Mutating a minibinder against an anti-sigma factor antagonist

The target is an anti-sigma factor antagonist, or one domain of it: MAETEGAAVPERLLITRTTTGDGVSLVVLAGEVDLDGSGRLREVLLASVESAPGTVVDFGEVGFLDSSGINVLISAHRAAESRGVWFRLAAPRDAVERVLRLVGVDALIPCYPSVERALTA

The starting binder is: SLSEEEFRRFLYSFFRFFGEEFIEIFYKRYIEVTGVEMSLEEFIEFISSLSPEERAEFLEELYEKYERRVRRQ

Co-folded model of the target and the binder:
């Protein structure tokens, strides 16, 4: 397990959190949501749920989502329920949307075709 | 296509990490899609008995059944 300084391993998941004018947290994801990135994502989503009246997770640039990422989404959803705030998914690409539908997350967590729709739902 | 390759990659890696709540949600969708009479305990035992290759096959078959159901709409 040697790591090369001259050829850094790219981050597989980039996470950007911003706040809308209404105080809603917008968490933008890019890349792949797997075990390596799930811990960071969990921390960001739980912090968002704790500090905002609503959270939108933007999947528009996510190419891969596995069960570890799904567990994080479920945890964040439950935390939002316990605090009385909302938690919504937005803009999943075809592969991610299929995963969410296949496993049944779409019946648990509201998912919208765009960030705009998620924000105005 | 690229979208199809991403979905197939998910199928092969799907069960690397399990949570109890995740398995319950997935179980409900499985029963909904297939109509099979099976308890949650039986489902967990079934899934746990599958090799990685068998899990991929299982998910492909489940996805095809789901697609036929959605295509009707």
């Amino acid at each position: 397990m040697a790591e090369t300084e001259g050829a850094a391993v790219p981050e597989r998941l980039l996470i950007t959190r911003t706040t809308t004018g209404d105080g809603v947290s917008l968490v933008v994801l890019a890349g792949e949501v797997d075990l390596d990135g799930s811990g960071r994502l969990r921390e960001v989503l739980l912090a968002s749920v704790e500090s905002a009246p609503g959270t939108v997770v933007d999947f528009g640039e996510v190419g891969f989502l596995d069960s570890s990422g799904i567990n994080v989404l479920i945890s964040a959803h439950r935390a939002a329920e316990s605090r009385g705030v909302w938690f919504r998914l937005a803009a999943p690409r075809d592969a991610v949307e299929r995963v969410l539908r296949l496993v049944g997350v779409d019946a648990l967590i509201p998912c919208y075709p765009s960030v705009e729709r998620a924000l105005t739902a | 296509s690229l979208s199809e390759e991403e979905f197939r990659r998910f199928l092969y890696s799907f069960f690397r990490f399990f949570g109890e709540e995740f398995i319950e949600i997935f179980y409900k969708r499985y029963i909904e899609v297939t109509g099979v009479e099976m308890s949650l305990e039986e489902f967990i035992e079934f899934i746990s008995s599958l090799s990685p290759e068998e899990r991929a096959e299982f998910l492909e078959e489940l996805y095809e059944k789901y697609e036929r159901r959605v295509r009707r709409q």

Every structure and outcome here is a computed prediction, and no binding has been measured.

1. The first mutant is I25L, in the binder's second helix, where Ile25 rests against the target's Ile74, Gly104 and Leu108. The modelled interface improves, making this the current lead. Leu25 keeps those neighbours and also reaches the target's Val105. Leucine branches farther from the backbone, which probably suits both the helix and this hydrophobic patch.

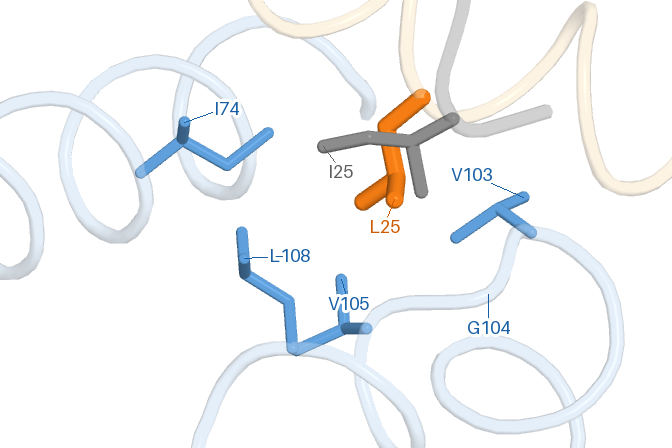
I25L beside the target's Ile74, Val105 and Leu108, with the old side chain gray, the new one orange and target residues blue. The close-ups each come from a single predicted structure, whose polar contacts are dashed; some don't hold up in repeat predictions, and the text doesn't count them.

2. F17H changes a binder loop residue that leans on the target's Leu35 and makes a backbone hydrogen bond to its Ser67. The modelled interface improves, and His17 is kept. The bond survives while the Leu35 contact goes, so this position seems not to need a large hydrophobic ring.

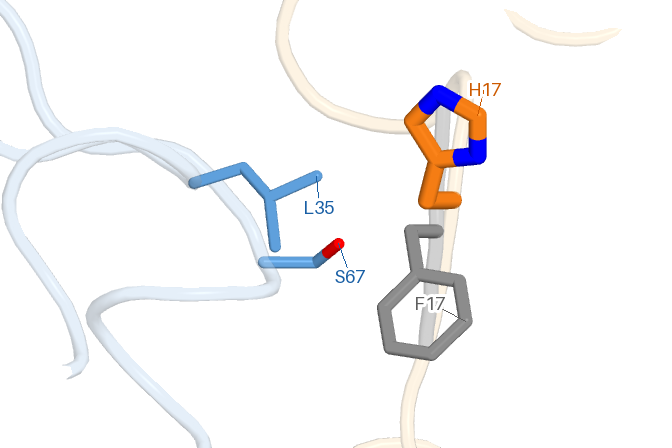
F17H with the target's Leu35 and Ser67.

3. F14Y, F18H, G19A and L59N come together. The binder's Phe14 lies across the target's Leu65, Ile70, Val99 and Val103 and bonds through the backbone to its Ser67. Phe18, Gly19 and Leu59 meet the target's Ser67, Asn71 and Leu102 respectively, the first two only lightly. The modelled interface deteriorates sharply, with no reliable binding position. Added polarity against hydrophobic surface may be responsible, though no single mutation can be blamed.

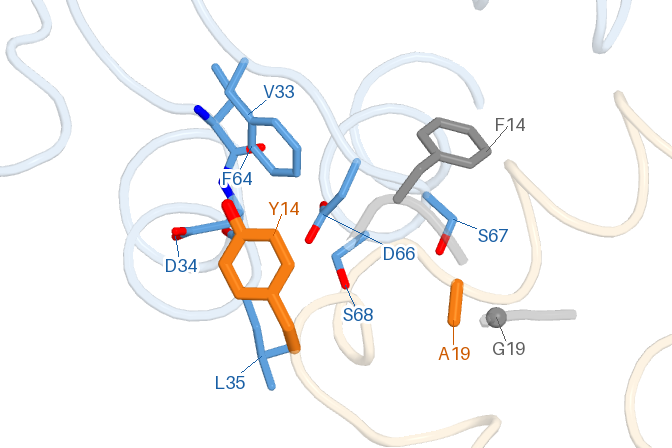
F14Y and G19A, laid onto the earlier pose, near the target's Leu35, Asp66 and Ser67.

4. F18M alone replaces the loop ring that grazes the target's Ser67. Again the modelled interface deteriorates badly, and the binder cannot be placed with confidence. So faint a contact doesn't explain this; the ring may support the loop's shape in this version of the binder.

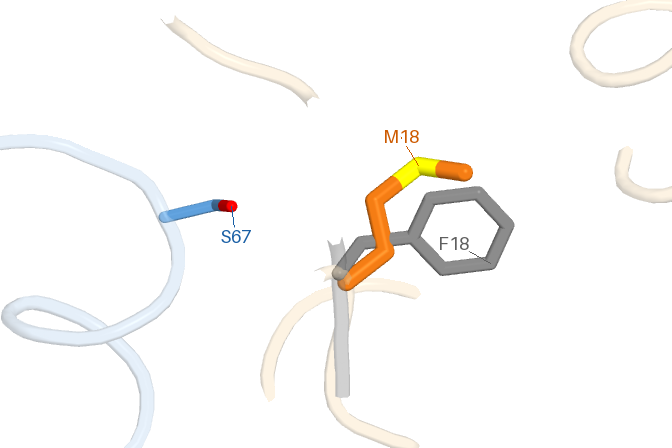
F18M next to the target's Ser67.

5. This mutant combines F10A, G19S, L59A and Y63F. In the first helix, Phe10 covers the target's Phe64, Leu65, Ala95, Val96 and Val99. Gly19 skims the target's Asn71, while the binder's Leu59 and Tyr63 share its Leu102, with Tyr63 also against its Arg98. The modelled interface deteriorates severely, leaving the docking uncertain. Trimming two hydrophobic side chains at once may cost too much in this setting.

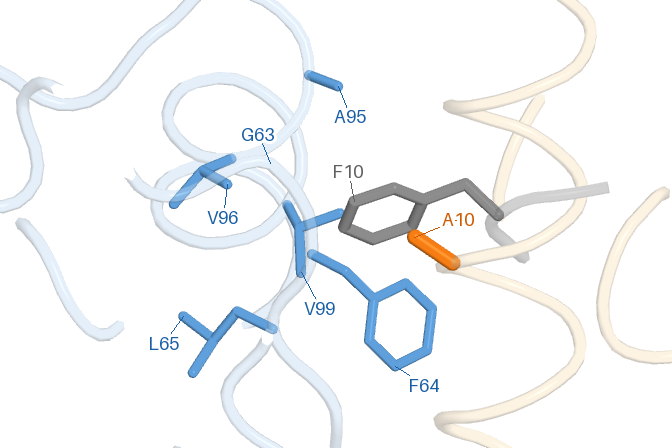
F10A among the target's Phe64, Leu65, Ala95 and Val99.

6. Next are F10N, Y66Q and E67Y. Phe10 fills the same patch, the binder's Tyr66 brushes the target's Arg101 and Asp106, and its Glu67 forms a salt bridge with that arginine. The modelled interface deteriorates. Asn10 and Gln66 hydrogen bond to the target's backbone at Leu65 and Arg101, but Tyr67 finds no lasting partner. The new bonds apparently don't repay the lost bridge and hydrophobic cover.

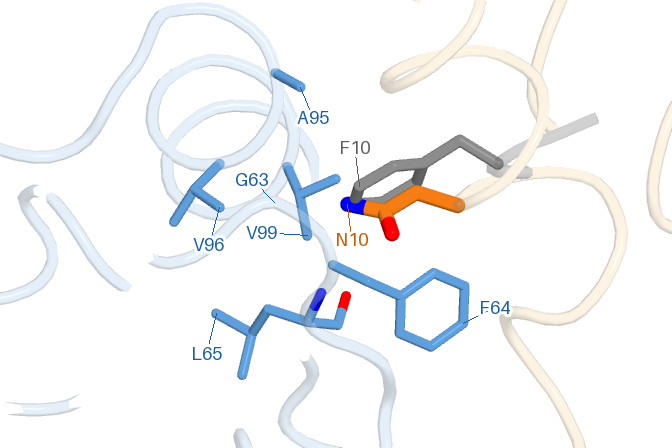
F10N with the target's Phe64, Leu65 and Val99.

7. G19S, on its own, adds a side chain where the loop passes close to the target's Asn71. The modelled interface deteriorates. Ser19 does hydrogen bond to Asn71, but the binder's Phe7 and Phe10 both leave the target's Ala95, and Phe10 also leaves its Phe64. Here the local gain seems to unsettle the first helix.

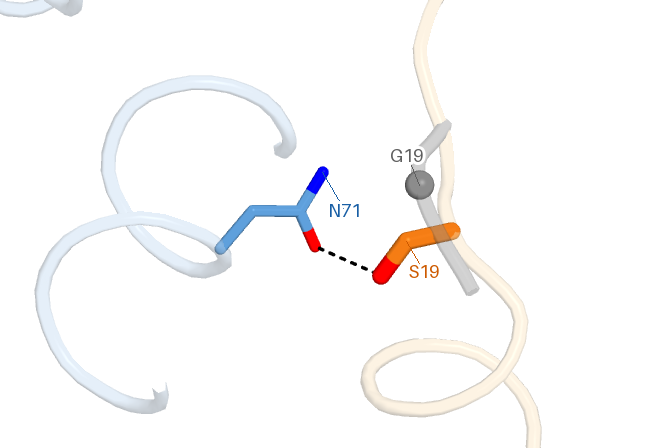
G19S beside the target's Asn71.

8. F15Q swaps another loop ring that only just reaches the target's Ser67. Once more the modelled interface deteriorates. Gln15 makes no consistent contact, and the binder's Phe10 slips off the target's Phe64 and Leu65. Phe15 may help position its neighbours from within the binder.

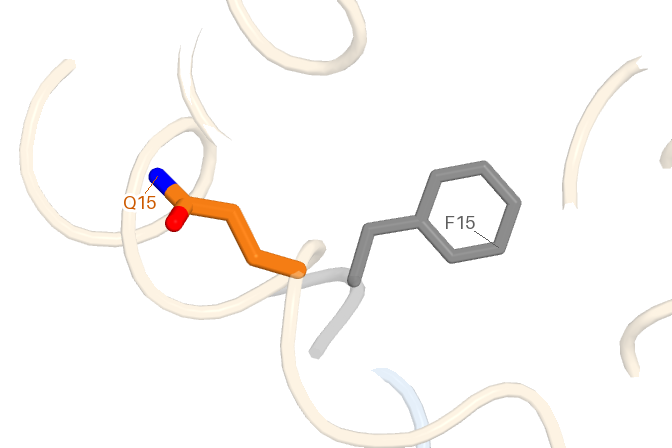
F15Q, with the old binder laid onto the new pose and no target residue near enough to draw.

9. S13R, F14L and F18M arrive as a set. Ser13 touches the target's Phe64, Phe14 spans its surface from Leu65 to Val103, and Phe18 grazes its Ser67. The modelled interface improves, and all three join the current lead. Arg13 adds a salt bridge to the target's Glu32, Leu14 covers less but holds the backbone bonding to Ser67, and Met18 gains a backbone bond there too. Since F18M alone was so damaging, its effect evidently depends on its neighbours.

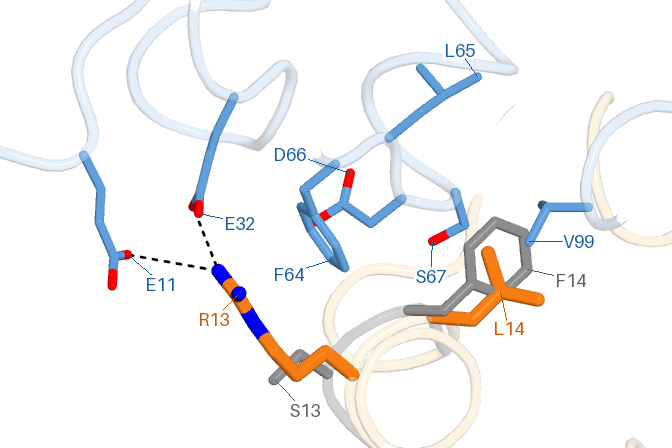
F14L and S13R near the target's Glu32, Phe64, Ser67 and Val99.

10. The mutations here are F7Y, L14M, F22Y and F26A. Phe7 sits against the target's Arg98 and Val99, Leu14 against its Asp66 and Val99, Phe22 against its Ser67, Ile70 and Val103, and Phe26 against that same valine. The modelled interface deteriorates drastically, and no dependable arrangement emerges. Adding hydroxyls and removing a ring may disrupt the hydrophobic face, but the effects can't be separated.

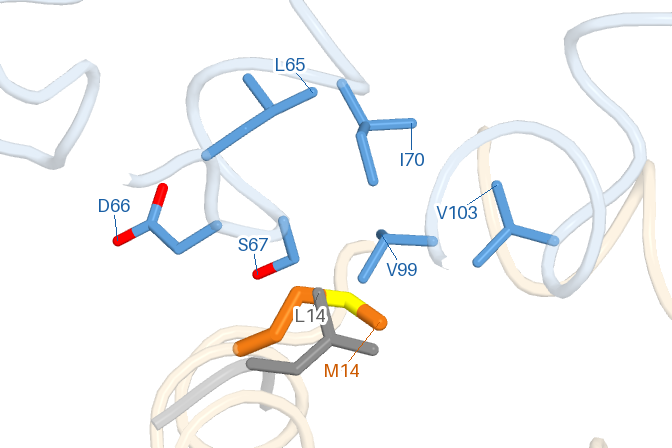
L14M with the target's Asp66, Ser67 and Val99.

11. This mutant carries E4V, F15I, R16Q and M18I. Glu4 pairs with the target's Arg98, Phe15 skims its Ser67, Met18 bonds to that serine through the backbone, and Arg16 has no regular partner. The modelled interface deteriorates steeply, without a trustworthy docking. Valine cannot keep the salt bridge, and two β-branched residues may strain the loop.

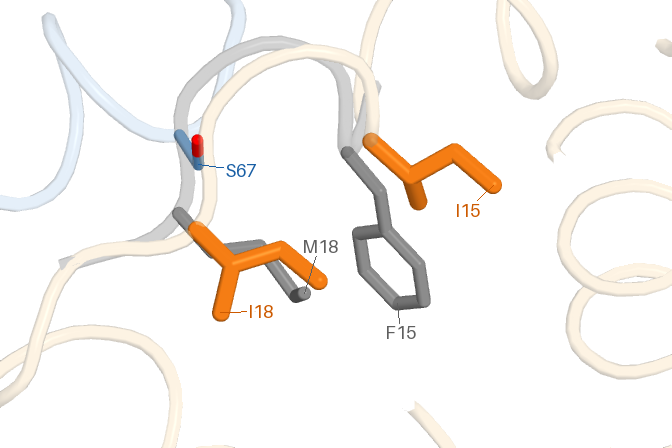
M18I and F15I near the target's Ser67.

12. E4D, E6Q, G19S and L59A change residues that respectively pair with the target's Arg98, touch its Ala95, brush its Asn71 and rest on its Leu102. The modelled interface improves, so all four carry forward. Asp4 preserves the salt bridge, and the binder's Ser3 now also bonds to Arg98. Gln6 loses contact, and Ala59 only grazes Leu102. Ser19 makes a backbone bond to the target's Ser67 as Leu14 gives up its own. G19S hurt earlier, so the rebuilt loop or the accompanying mutations may accommodate it.

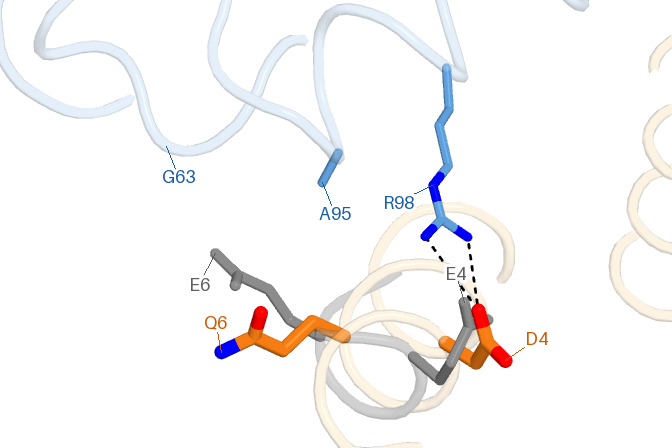
E4D and E6Q with the target's Ala95 and Arg98.

13. In the S3W and A59D mutant, the outgoing Ser3 hydrogen bonds to the target's Asp94 and Arg98, and Ala59 lies at the edge of its Leu102. The modelled interface deteriorates greatly. Trp3 holds onto nothing, Asp59 presses a charge against the leucine, and the binder's Arg13 loses its bridge to the target's Glu32. Either mutation is a plausible cause.

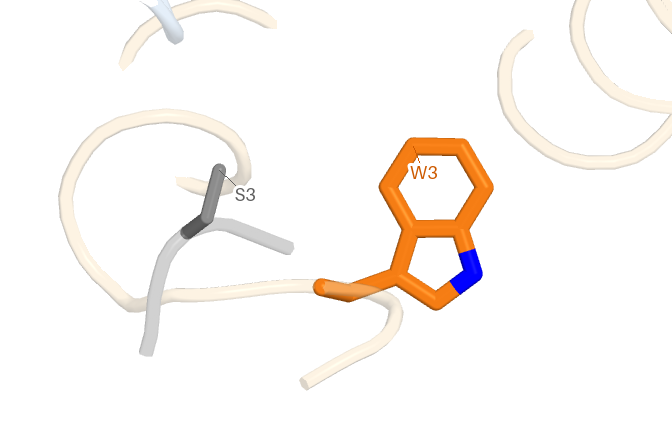
S3W, with the old binder laid onto the new pose and no target residue within drawing range.

14. F7Y by itself adds a hydroxyl to the ring lying on the target's Arg98 and Val99. The modelled interface deteriorates heavily. Tyr7 trades Val99 for the target's Ala95, and the binder's Ser3 and Asp4 lose their polar links to the target's Asp94 and Arg98. The hydroxyl probably fits poorly here and displaces the start of the helix.

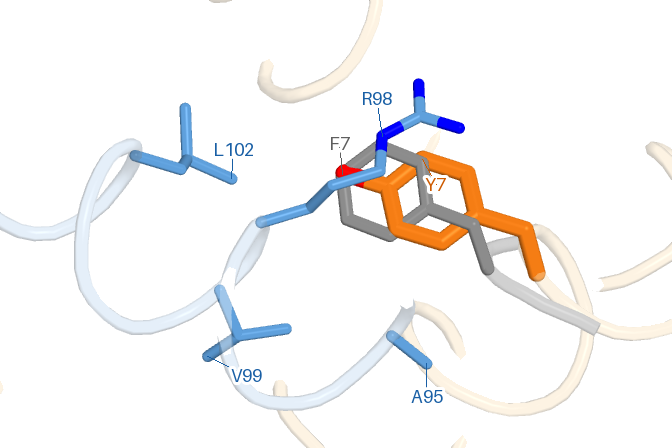
F7Y among the target's Ala95, Arg98 and Val99.

15. L2P, F10A, A59L and Y63F follow. Leu2 has no stable contact, Phe10 covers the target's patch from Phe64 to Val99, Ala59 grazes its Leu102, and Tyr63 lies along its Arg98 and Leu102. The modelled interface deteriorates. Pro2 stays clear, Leu59 regains Leu102 and Phe63 keeps the tyrosine's partners, but Ala10 reaches only the target's Phe64. That lost cover may matter in this arrangement, as may the binder's Arg13 again leaving the target's Glu32.

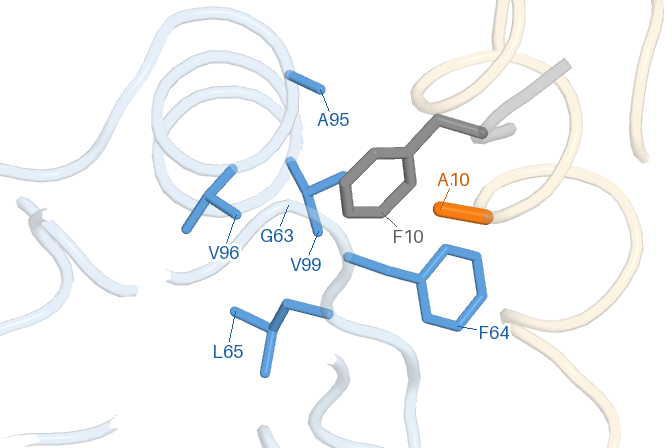
F10A with the target's Phe64, Leu65 and Val99.

16. E21K reverses the charge of a second-helix residue touching the target's Asn71. The modelled interface is essentially unchanged, and the current lead stays. Lys21 keeps that contact but sits near the target's positive Arg78. A flexible side chain at the rim can probably tolerate the repulsion.

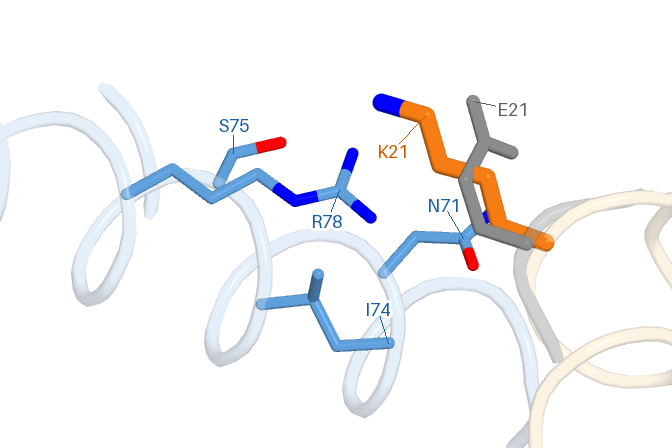
E21K near the target's Asn71 and Arg78.

17. R16E and F22A alter a loop residue with no persistent contact and a ring resting on the target's Ser67, Ile70 and Val103. The modelled interface improves, and both are retained. Glu16 remains unengaged, and Ala22 only skims the target. The binder's Phe10 leaves the target's Phe64, Leu65 and Ala95, while its Ser3 gains a bond to the Ala95 backbone. Less bulk may let the binder reseat, though the charge swap could also contribute.

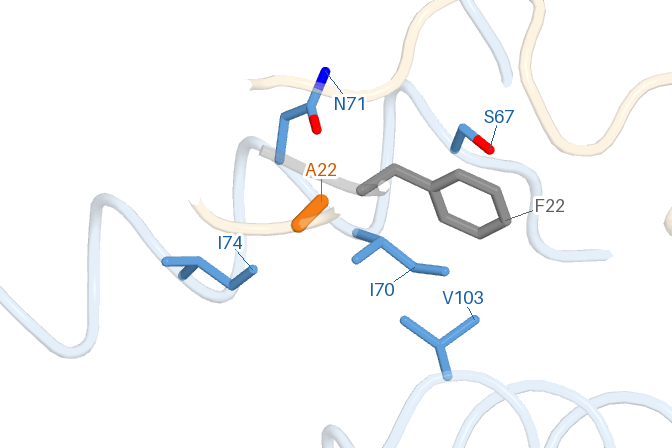
F22A beside the target's Ser67, Ile70 and Val103.

18. This mutant brings F10A, F26L, P52E and R68E. Phe10 now contacts the target's Asp66, Ile70, Val99 and Val103. Phe26 lies on its Leu102 and Val103, with a backbone bond to the latter, while Pro52 and Arg68 have no settled contacts. The modelled interface improves, and all four are kept. Ala10 touches the target's Phe64, Leu26 retains Leu102 and the backbone bond, and the binder's Leu25 picks up the target's Ile74 and Val103. Neither glutamate engages. Earlier F10A mutants fared poorly, so the ring may be dispensable only after reseating or alongside these mutations.

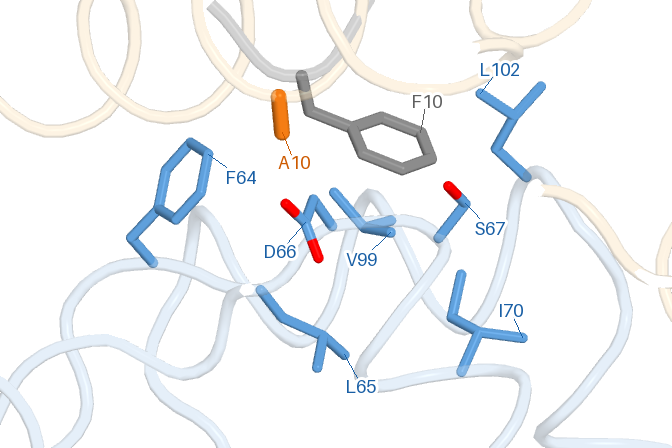
F10A near the target's Asp66, Ile70 and Val99.

Mutant 18 is the best design overall, with a confidently modelled interface far better than the starting one. Its sequence is: SLSDEQFRRALYRLFEHMSEEAIELLYKRYIEVTGVEMSLEEFIEFISSLSEEERAEFAEELYEKYEERVRRQ

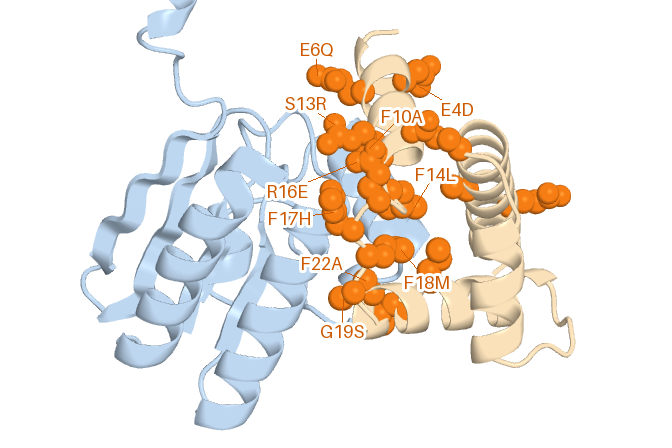
The final complex, with the target pale blue, the binder pale orange and side chains that differ from the start as orange spheres.

For this target, the predictions favor a hydrophobic face of moderate bulk. The binder's Phe7 covers the target's Ala95, Arg98 and Val99, and its Leu25 fits among the target's Ile74, Val103, Val105 and Leu108. The binder's Leu26, Leu62 and Tyr63 gather around the target's Leu102, and its Met18 meets the target's Val103. Alanine serves at binder positions 10, 22 and 59, though each was accepted only with other mutations.

Around that face, the predictions favor polar partners. The binder's Ser3 and Asp4 engage the target's Asp94 and Arg98, and its Glu67 pairs with the target's Arg101. Arginines at binder positions 9, 13 and 29 meet the target's Glu32, Asp66 and Asp106. The binder's Leu14, His17 and Ser19 supply backbone bonds around the target's Ser67 and Asn71. Its Glu21 pairs with the target's Arg78, although that charge seemed optional when tested.

The clearest things to avoid are tyrosine at binder position 7 and glutamine at 15. Bulk at 3 and polar side chains at 59 are also suspect, though neither was tested alone. At 18 and 19, the predictions favor changes made together with other mutations, since methionine and serine each weakened the modelled interface on their own.